A helical minibinder against the chaperone NapD

A lone tyrosine, the only one in the chain, marked the site on our target, the chaperone NapD from Hyphomicrobiales. It lay on a sheet of strands where nonpolar side chains were flanked by charged ones.

The target sequence was: MMNVCGVLVHARPDRVNSVEAMLAEIPGVETHGQSDNARLVVTIEDTETMSAMDAMSAVNRTDGVVATALVYHEMEPDLDAQTSATEEKPC

The starting binder, 86 residues long, was: QNEEERLYRKKFEELKDLLEKLAERIRKKYPDDEEVQRKVKAFRKILKGAEEEMKTLTSVREMRKEIVIVMARAYLFLEEIAEANQ

Every structure and every effect on binding here came from computation, not from measurement. Each step edited the best design so far, which we will call the baseline.

Step 1. We began on binder helix 3 with p.Val68Ile/p.Leu76His/p.Glu83Gln. Val68 lay against NapD's Val4, Cys5, Tyr72 and Glu74, Leu76 against its Leu8, Ser35 and Arg39, and Glu83 bonded to its Asn37 and Arg39. Predicted binding was far weaker. No reliable pose emerged, so the three effects could not be separated.

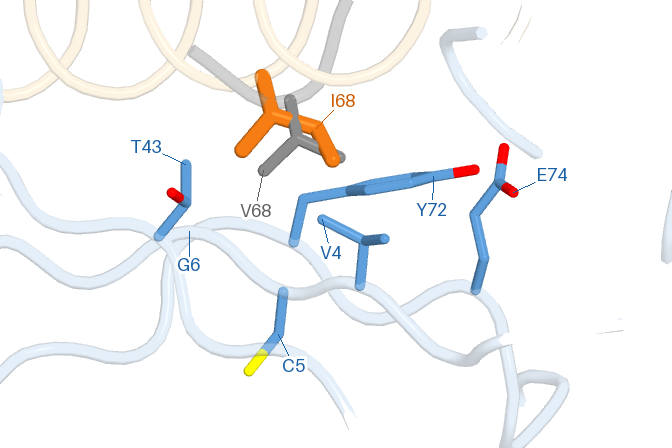
Binder edit p.Val68Ile is shown near target Val4, Cys5 and Tyr72, with the old side chain gray, the new one orange and target residues blue. In every panel, a dashed line is a polar contact in that particular model; the text follows the consensus of the predictions, so the two can differ.

Step 2. The single edit p.Leu76Phe replaced the leucine resting on NapD's Leu8, Ser35 and Arg39. The modelled interface deteriorated sharply. The binder could not be placed with confidence; perhaps a rigid ring was too bulky for this spot.

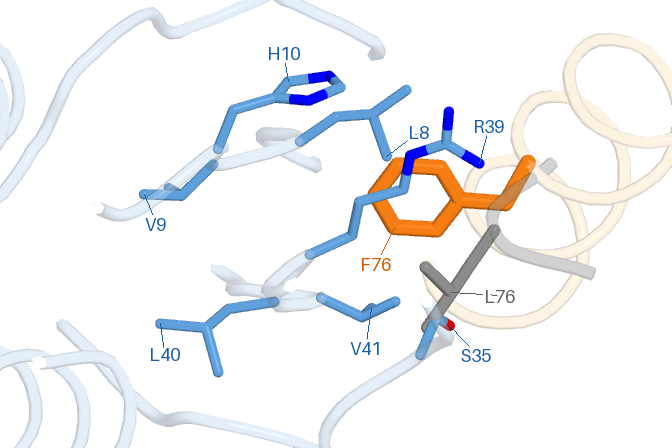
Binder edit p.Leu76Phe is shown with target Leu8, Ser35 and Arg39.

Step 3. Next came p.Arg64Asn/p.Met71Asn/p.Tyr75Leu. Arg64 touched target Glu74, Met71 touched target Tyr72, and Tyr75 covered target Leu8 and Val71. The modelled interaction got weaker. Leu75 kept both partners, but the asparagines only grazed NapD, suggesting that they were too short and polar to replace the lost packing.

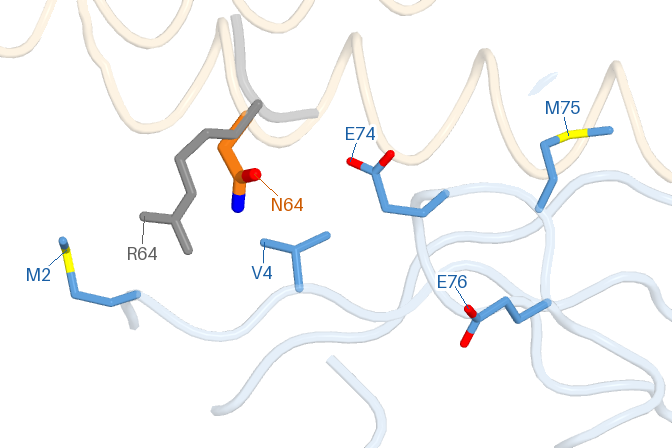
Binder edit p.Arg64Asn appears beside target Met2, Val4 and Glu74.

Step 4. In p.Lys11Arg/p.Ala72Asp/p.Glu79Asp, the outgoing Lys11, on helix 1, and Glu79 had salt bridges to target Glu74 and Arg39 respectively, while Ala72 just reached target Val41 and Val71. The set was predicted to destabilize the complex greatly. No dependable pose remained, but burying a carboxylate beside two valines was a plausible cost.

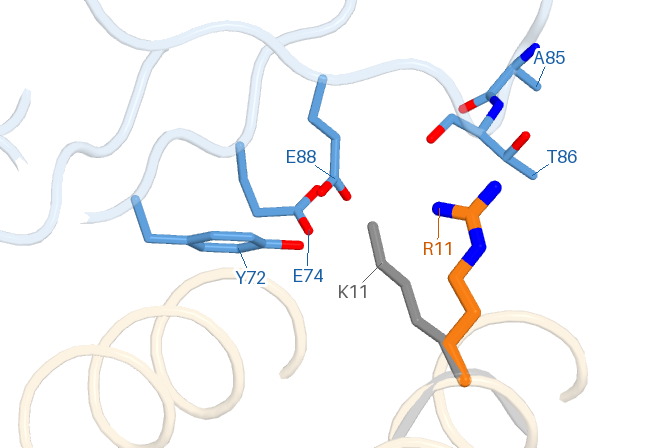
Binder edit p.Lys11Arg is overlaid on the baseline pose near target Tyr72 and Glu74.

Step 5. With p.Ala72Arg/p.Glu79Arg/p.Glu80Met, the alanine by the target valines and the glutamate paired with target Arg39 changed again, along with Glu80, which skimmed target Ser35 and Asn37. Predicted binding was much weaker. The binder's placement was uncertain, though Arg72 may have crowded the sheet and Arg79 may have repelled target Arg39.

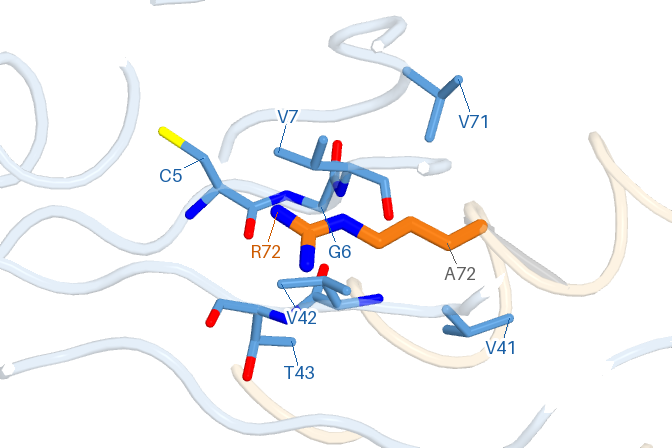
Binder edit p.Ala72Arg is overlaid on the baseline pose near target Gly6, Val41 and Val71.

Step 6. The edits p.Lys11His/p.Ile67Phe/p.Tyr75Val replaced the lysine bridging to target Glu74, an isoleucine brushing target Tyr72 and Glu74, and the ring over target Leu8 and Val71. The modelled interaction got far weaker. Without a trustworthy pose, contacts could not explain why.

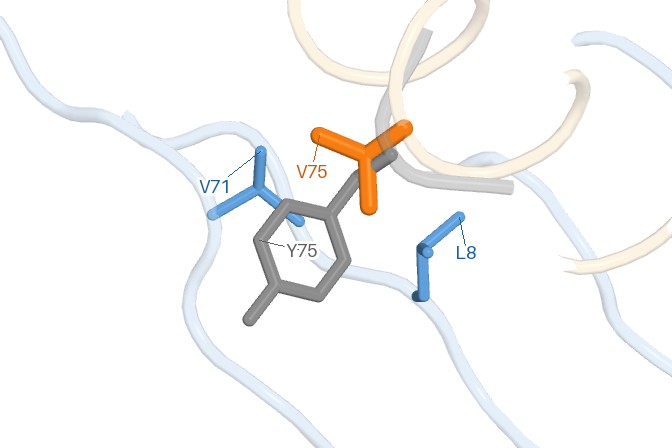
Binder edit p.Tyr75Val is drawn with target Leu8 and Val71.

Step 7. The combination p.Lys39Glu/p.Tyr75Arg/p.Glu83Lys reached into helix 2, where Lys39 paired with target Asp36. Tyr75 covered NapD's Leu8 and Val71, and Glu83 engaged its Asn37 and Arg39. These edits were predicted to impair binding. No clear pose formed; positive charges beside nonpolar residues and near target Arg39 were possible causes.

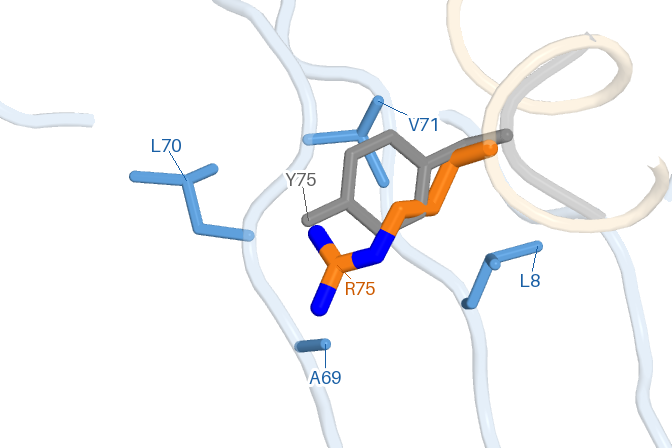
Binder edit p.Tyr75Arg is drawn with target Leu8, Ala69 and Val71.

Step 8. On its own, p.Lys39Glu reversed the charge facing target Asp36. Predicted binding was essentially unchanged, and the edit was not kept. Glu39 made no lasting contact, so this salt bridge seemed dispensable, pointing to the other two edits as the trouble in step 7.

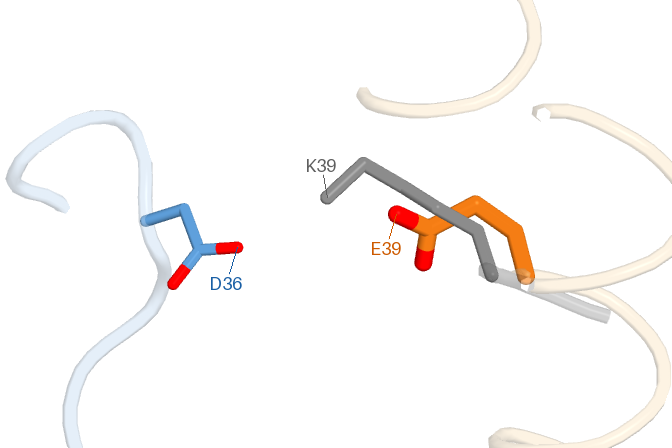
Binder edit p.Lys39Glu is shown with target Asp36.

Step 9. At opposite ends of helix 3, p.Arg61Phe/p.Glu80Lys replaced an arginine paired with target Glu45 and a glutamate skimming target Ser35 and Asn37. The modelled interface deteriorated. Phe61 leaned on NapD's Val4 and Glu45, and Lys80 bridged to its Asp36, but these contacts may not have repaid the lost charge pair.

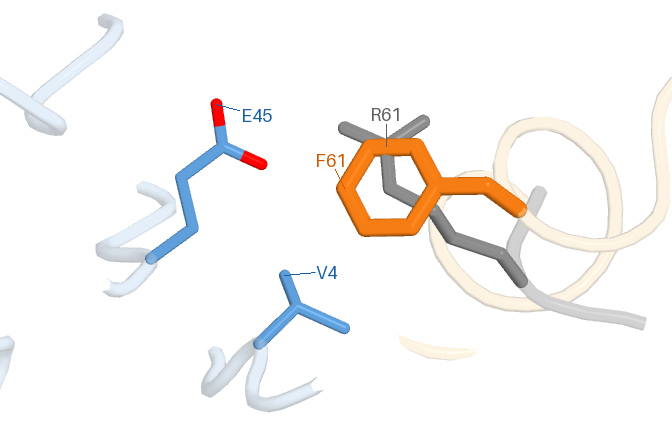
Binder edit p.Arg61Phe appears beside target Val4 and Glu45.

Step 10. The edit p.Ala72Val added two methyl groups to a residue that scarcely reached target Val41 and Val71. Predicted binding was far stronger, and this became the baseline. Val72 nestled against NapD's Gly6, Leu8, Val41 and Val71, although binder Val68 lost touch with target Glu74. Glycine has no side chain, so it probably left a hollow in the sheet that valine filled better than alanine.

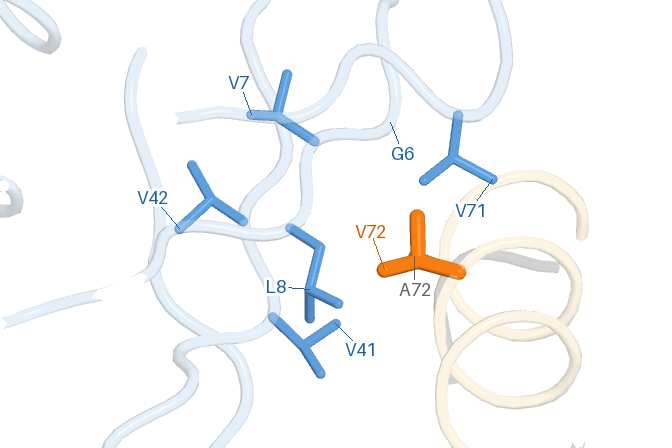
Binder edit p.Ala72Val is shown among target Gly6, Leu8, Val41 and Val71.

Step 11. Then p.Tyr75Ile exchanged the ring over target Leu8 and Val71 for a branched chain. It was predicted to destabilize the complex. Ile75 touched only Val71 of that pair, suggesting that the ring's reach mattered beyond simple hydrophobicity.

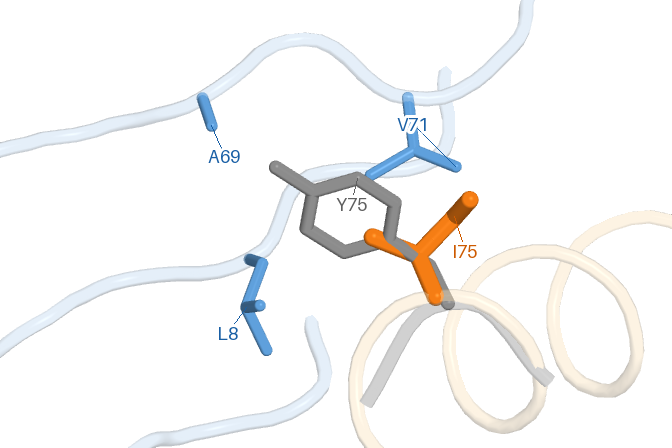
Binder edit p.Tyr75Ile is shown with target Leu8, Ala69 and Val71.

Step 12. The pair p.Met71Lys/p.Val72Thr altered the methionine on target Tyr72 and the valine over target Gly6, Leu8, Val41 and Val71. The modelled interaction got weaker. Lys71 kept its packing and added a hydrogen bond to the target tyrosine, whereas Thr72 lost target Gly6 and Leu8. A hydroxyl in that nonpolar hollow was a likely cost, though neither edit was tested alone.

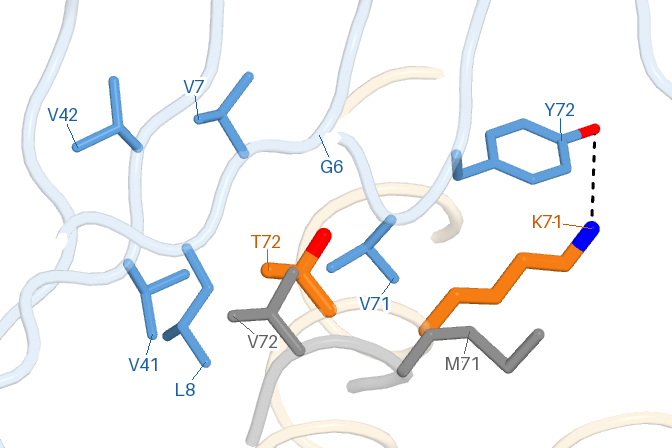
Binder edits p.Met71Lys/p.Val72Thr appear with target Gly6, Leu8, Val41, Val71 and Tyr72.

Step 13. In p.Glu13Ala/p.Arg73Tyr, Glu13 had no steady partner, while Arg73 hydrogen-bonded to the backbone of target His32 and lay on target Val41. The modelled interface improved, and both edits were carried forward. Tyr73 kept both contacts, Ala13 made none, and binder Ile69 lost its packing on target Thr43. The contacts did not explain the gain, although a stiffer side chain might have lost less freedom on binding.

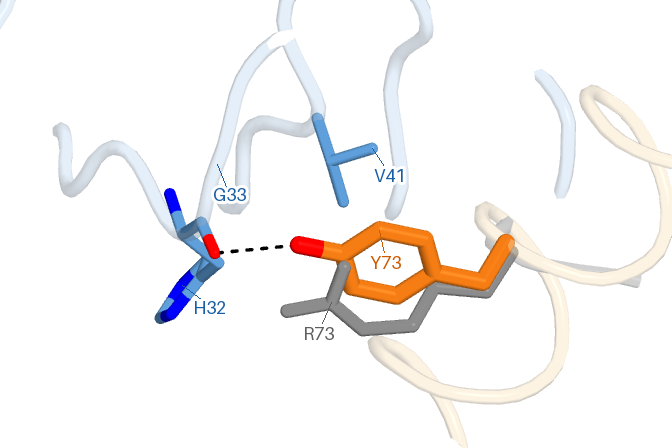
Binder edit p.Arg73Tyr is drawn with target His32, Gly33 and Val41.

Step 14. Early in helix 1, p.Glu4Met replaced a glutamate with no lasting target contact. Predicted binding stayed about level, so the baseline stood. Met4 reached target Pro77 while binder Arg61 let go of target Met2, possibly an even trade.

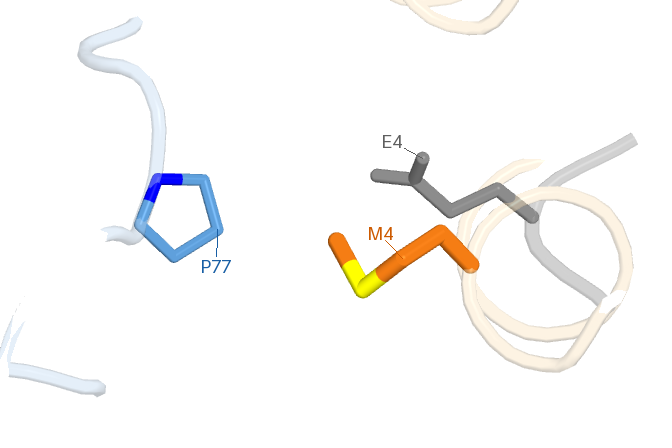
Binder edit p.Glu4Met appears beside target Pro77.

Step 15. Before p.Arg64Phe/p.Glu79Asp/p.Glu80Asp, Arg64 bonded to the backbone of target Met2 and touched target Glu74, Glu79 paired with target Arg39, and Glu80 sat near the like-charged target Asp36. The edits were predicted to impair binding severely. Phe64 met NapD's Val4, Tyr72 and Glu74, and both aspartates bridged to its Arg39, while binder Glu83 lost that bridge. The lost bonds may have contributed, but hardly explained so large a drop.

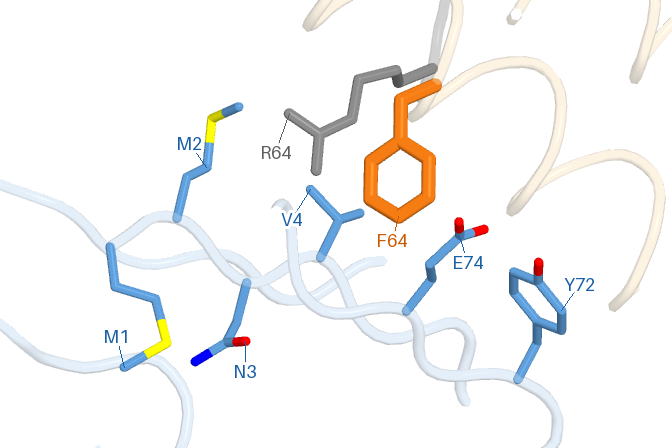
Binder edit p.Arg64Phe is shown with target Met2, Val4, Tyr72 and Glu74.

Step 16. The set p.Arg61His/p.Tyr73Ser/p.Glu79Lys changed the partners of target Met2 and Glu45, of target His32 and Val41, and of target Arg39, in that order. Predicted binding was weaker. His61 held target Glu45 by a hydrogen bond instead of a salt bridge, Ser73 only grazed target Val41, and Lys79 brought positive charge against target Arg39. Any of these could have contributed.

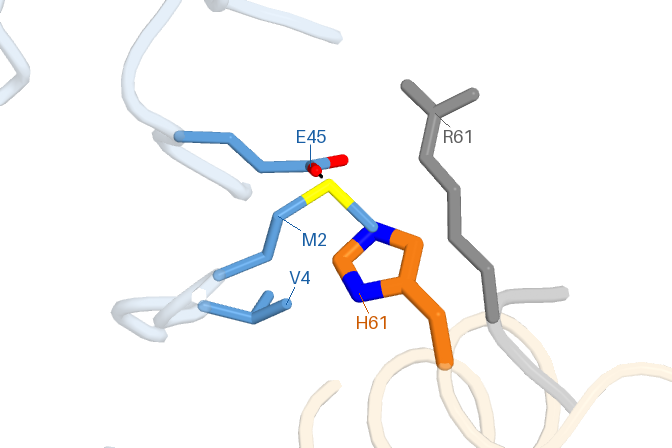
Binder edit p.Arg61His is drawn with target Met2, Val4 and Glu45.

Step 17. In p.Leu7Lys/p.Arg64Met/p.Glu79Leu, Leu7 had no steady partner, Arg64 contacted target Met2 and Glu74, and Glu79 bridged to target Arg39. The edits were predicted to stabilize the complex and were kept. Lys7 paired with target Glu76, Met64 spread across target Met2, Val4, Glu74, Met75 and Glu76, and Leu79 lay along target Arg39. Binder Tyr8 also engaged target Glu74 and Glu76, and binder Glu4 reached target Leu79. Broader packing and a more involved helix 1 probably outweighed the lost bonds, though no single edit could take the credit.

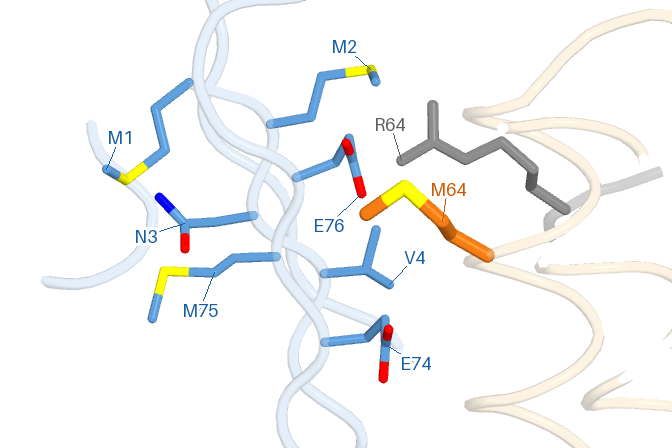
Binder edit p.Arg64Met is shown among target Met2, Val4, Glu74, Met75 and Glu76.

The best design overall came from step 17 and carried p.Leu7Lys/p.Glu13Ala/p.Arg64Met/p.Ala72Val/p.Arg73Tyr/p.Glu79Leu. Its interface was modelled with confidence, and its predicted binding was far stronger than at the start.

Its sequence was: QNEEERKYRKKFAELKDLLEKLAERIRKKYPDDEEVQRKVKAFRKILKGAEEEMKTLTSVREMMKEIVIVMVYAYLFLLEIAEANQ

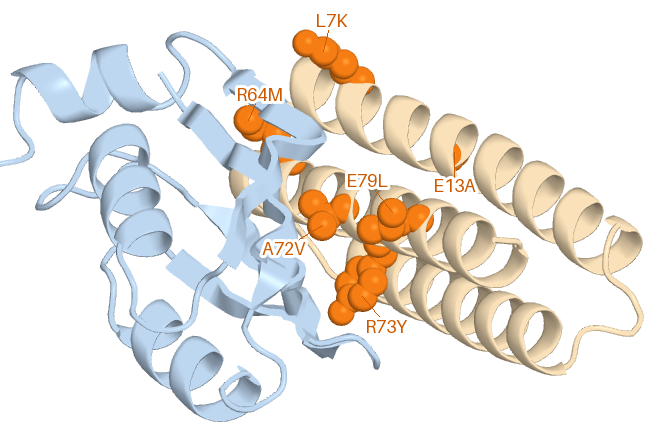
The final complex is shown with NapD pale blue, the binder pale orange and the side chains that differ from the start as orange spheres.

So what did NapD want from a binder? The predictions favored a helix fitted closely to its sheet, above all with a compact nonpolar valine at binder position 72, over target Gly6. Around it, binder Val68, Ile69, Met71, Tyr75 and Leu76 supplied packing, while Tyr73 reached the backbone of target His32. Toward the edges, they favored positive binder residues at 7, 11, 61 and 65 facing target glutamates, with methionine at 64 and leucine at 79, although none of these was tested alone.

The predictions argued against a smaller aliphatic residue at binder position 75, phenylalanine at 76 and, on the evidence of combined edits, polar or charged residues at 72 and positive charges near target Arg39. Overall, they rewarded a close nonpolar fit more clearly than extra salt bridges.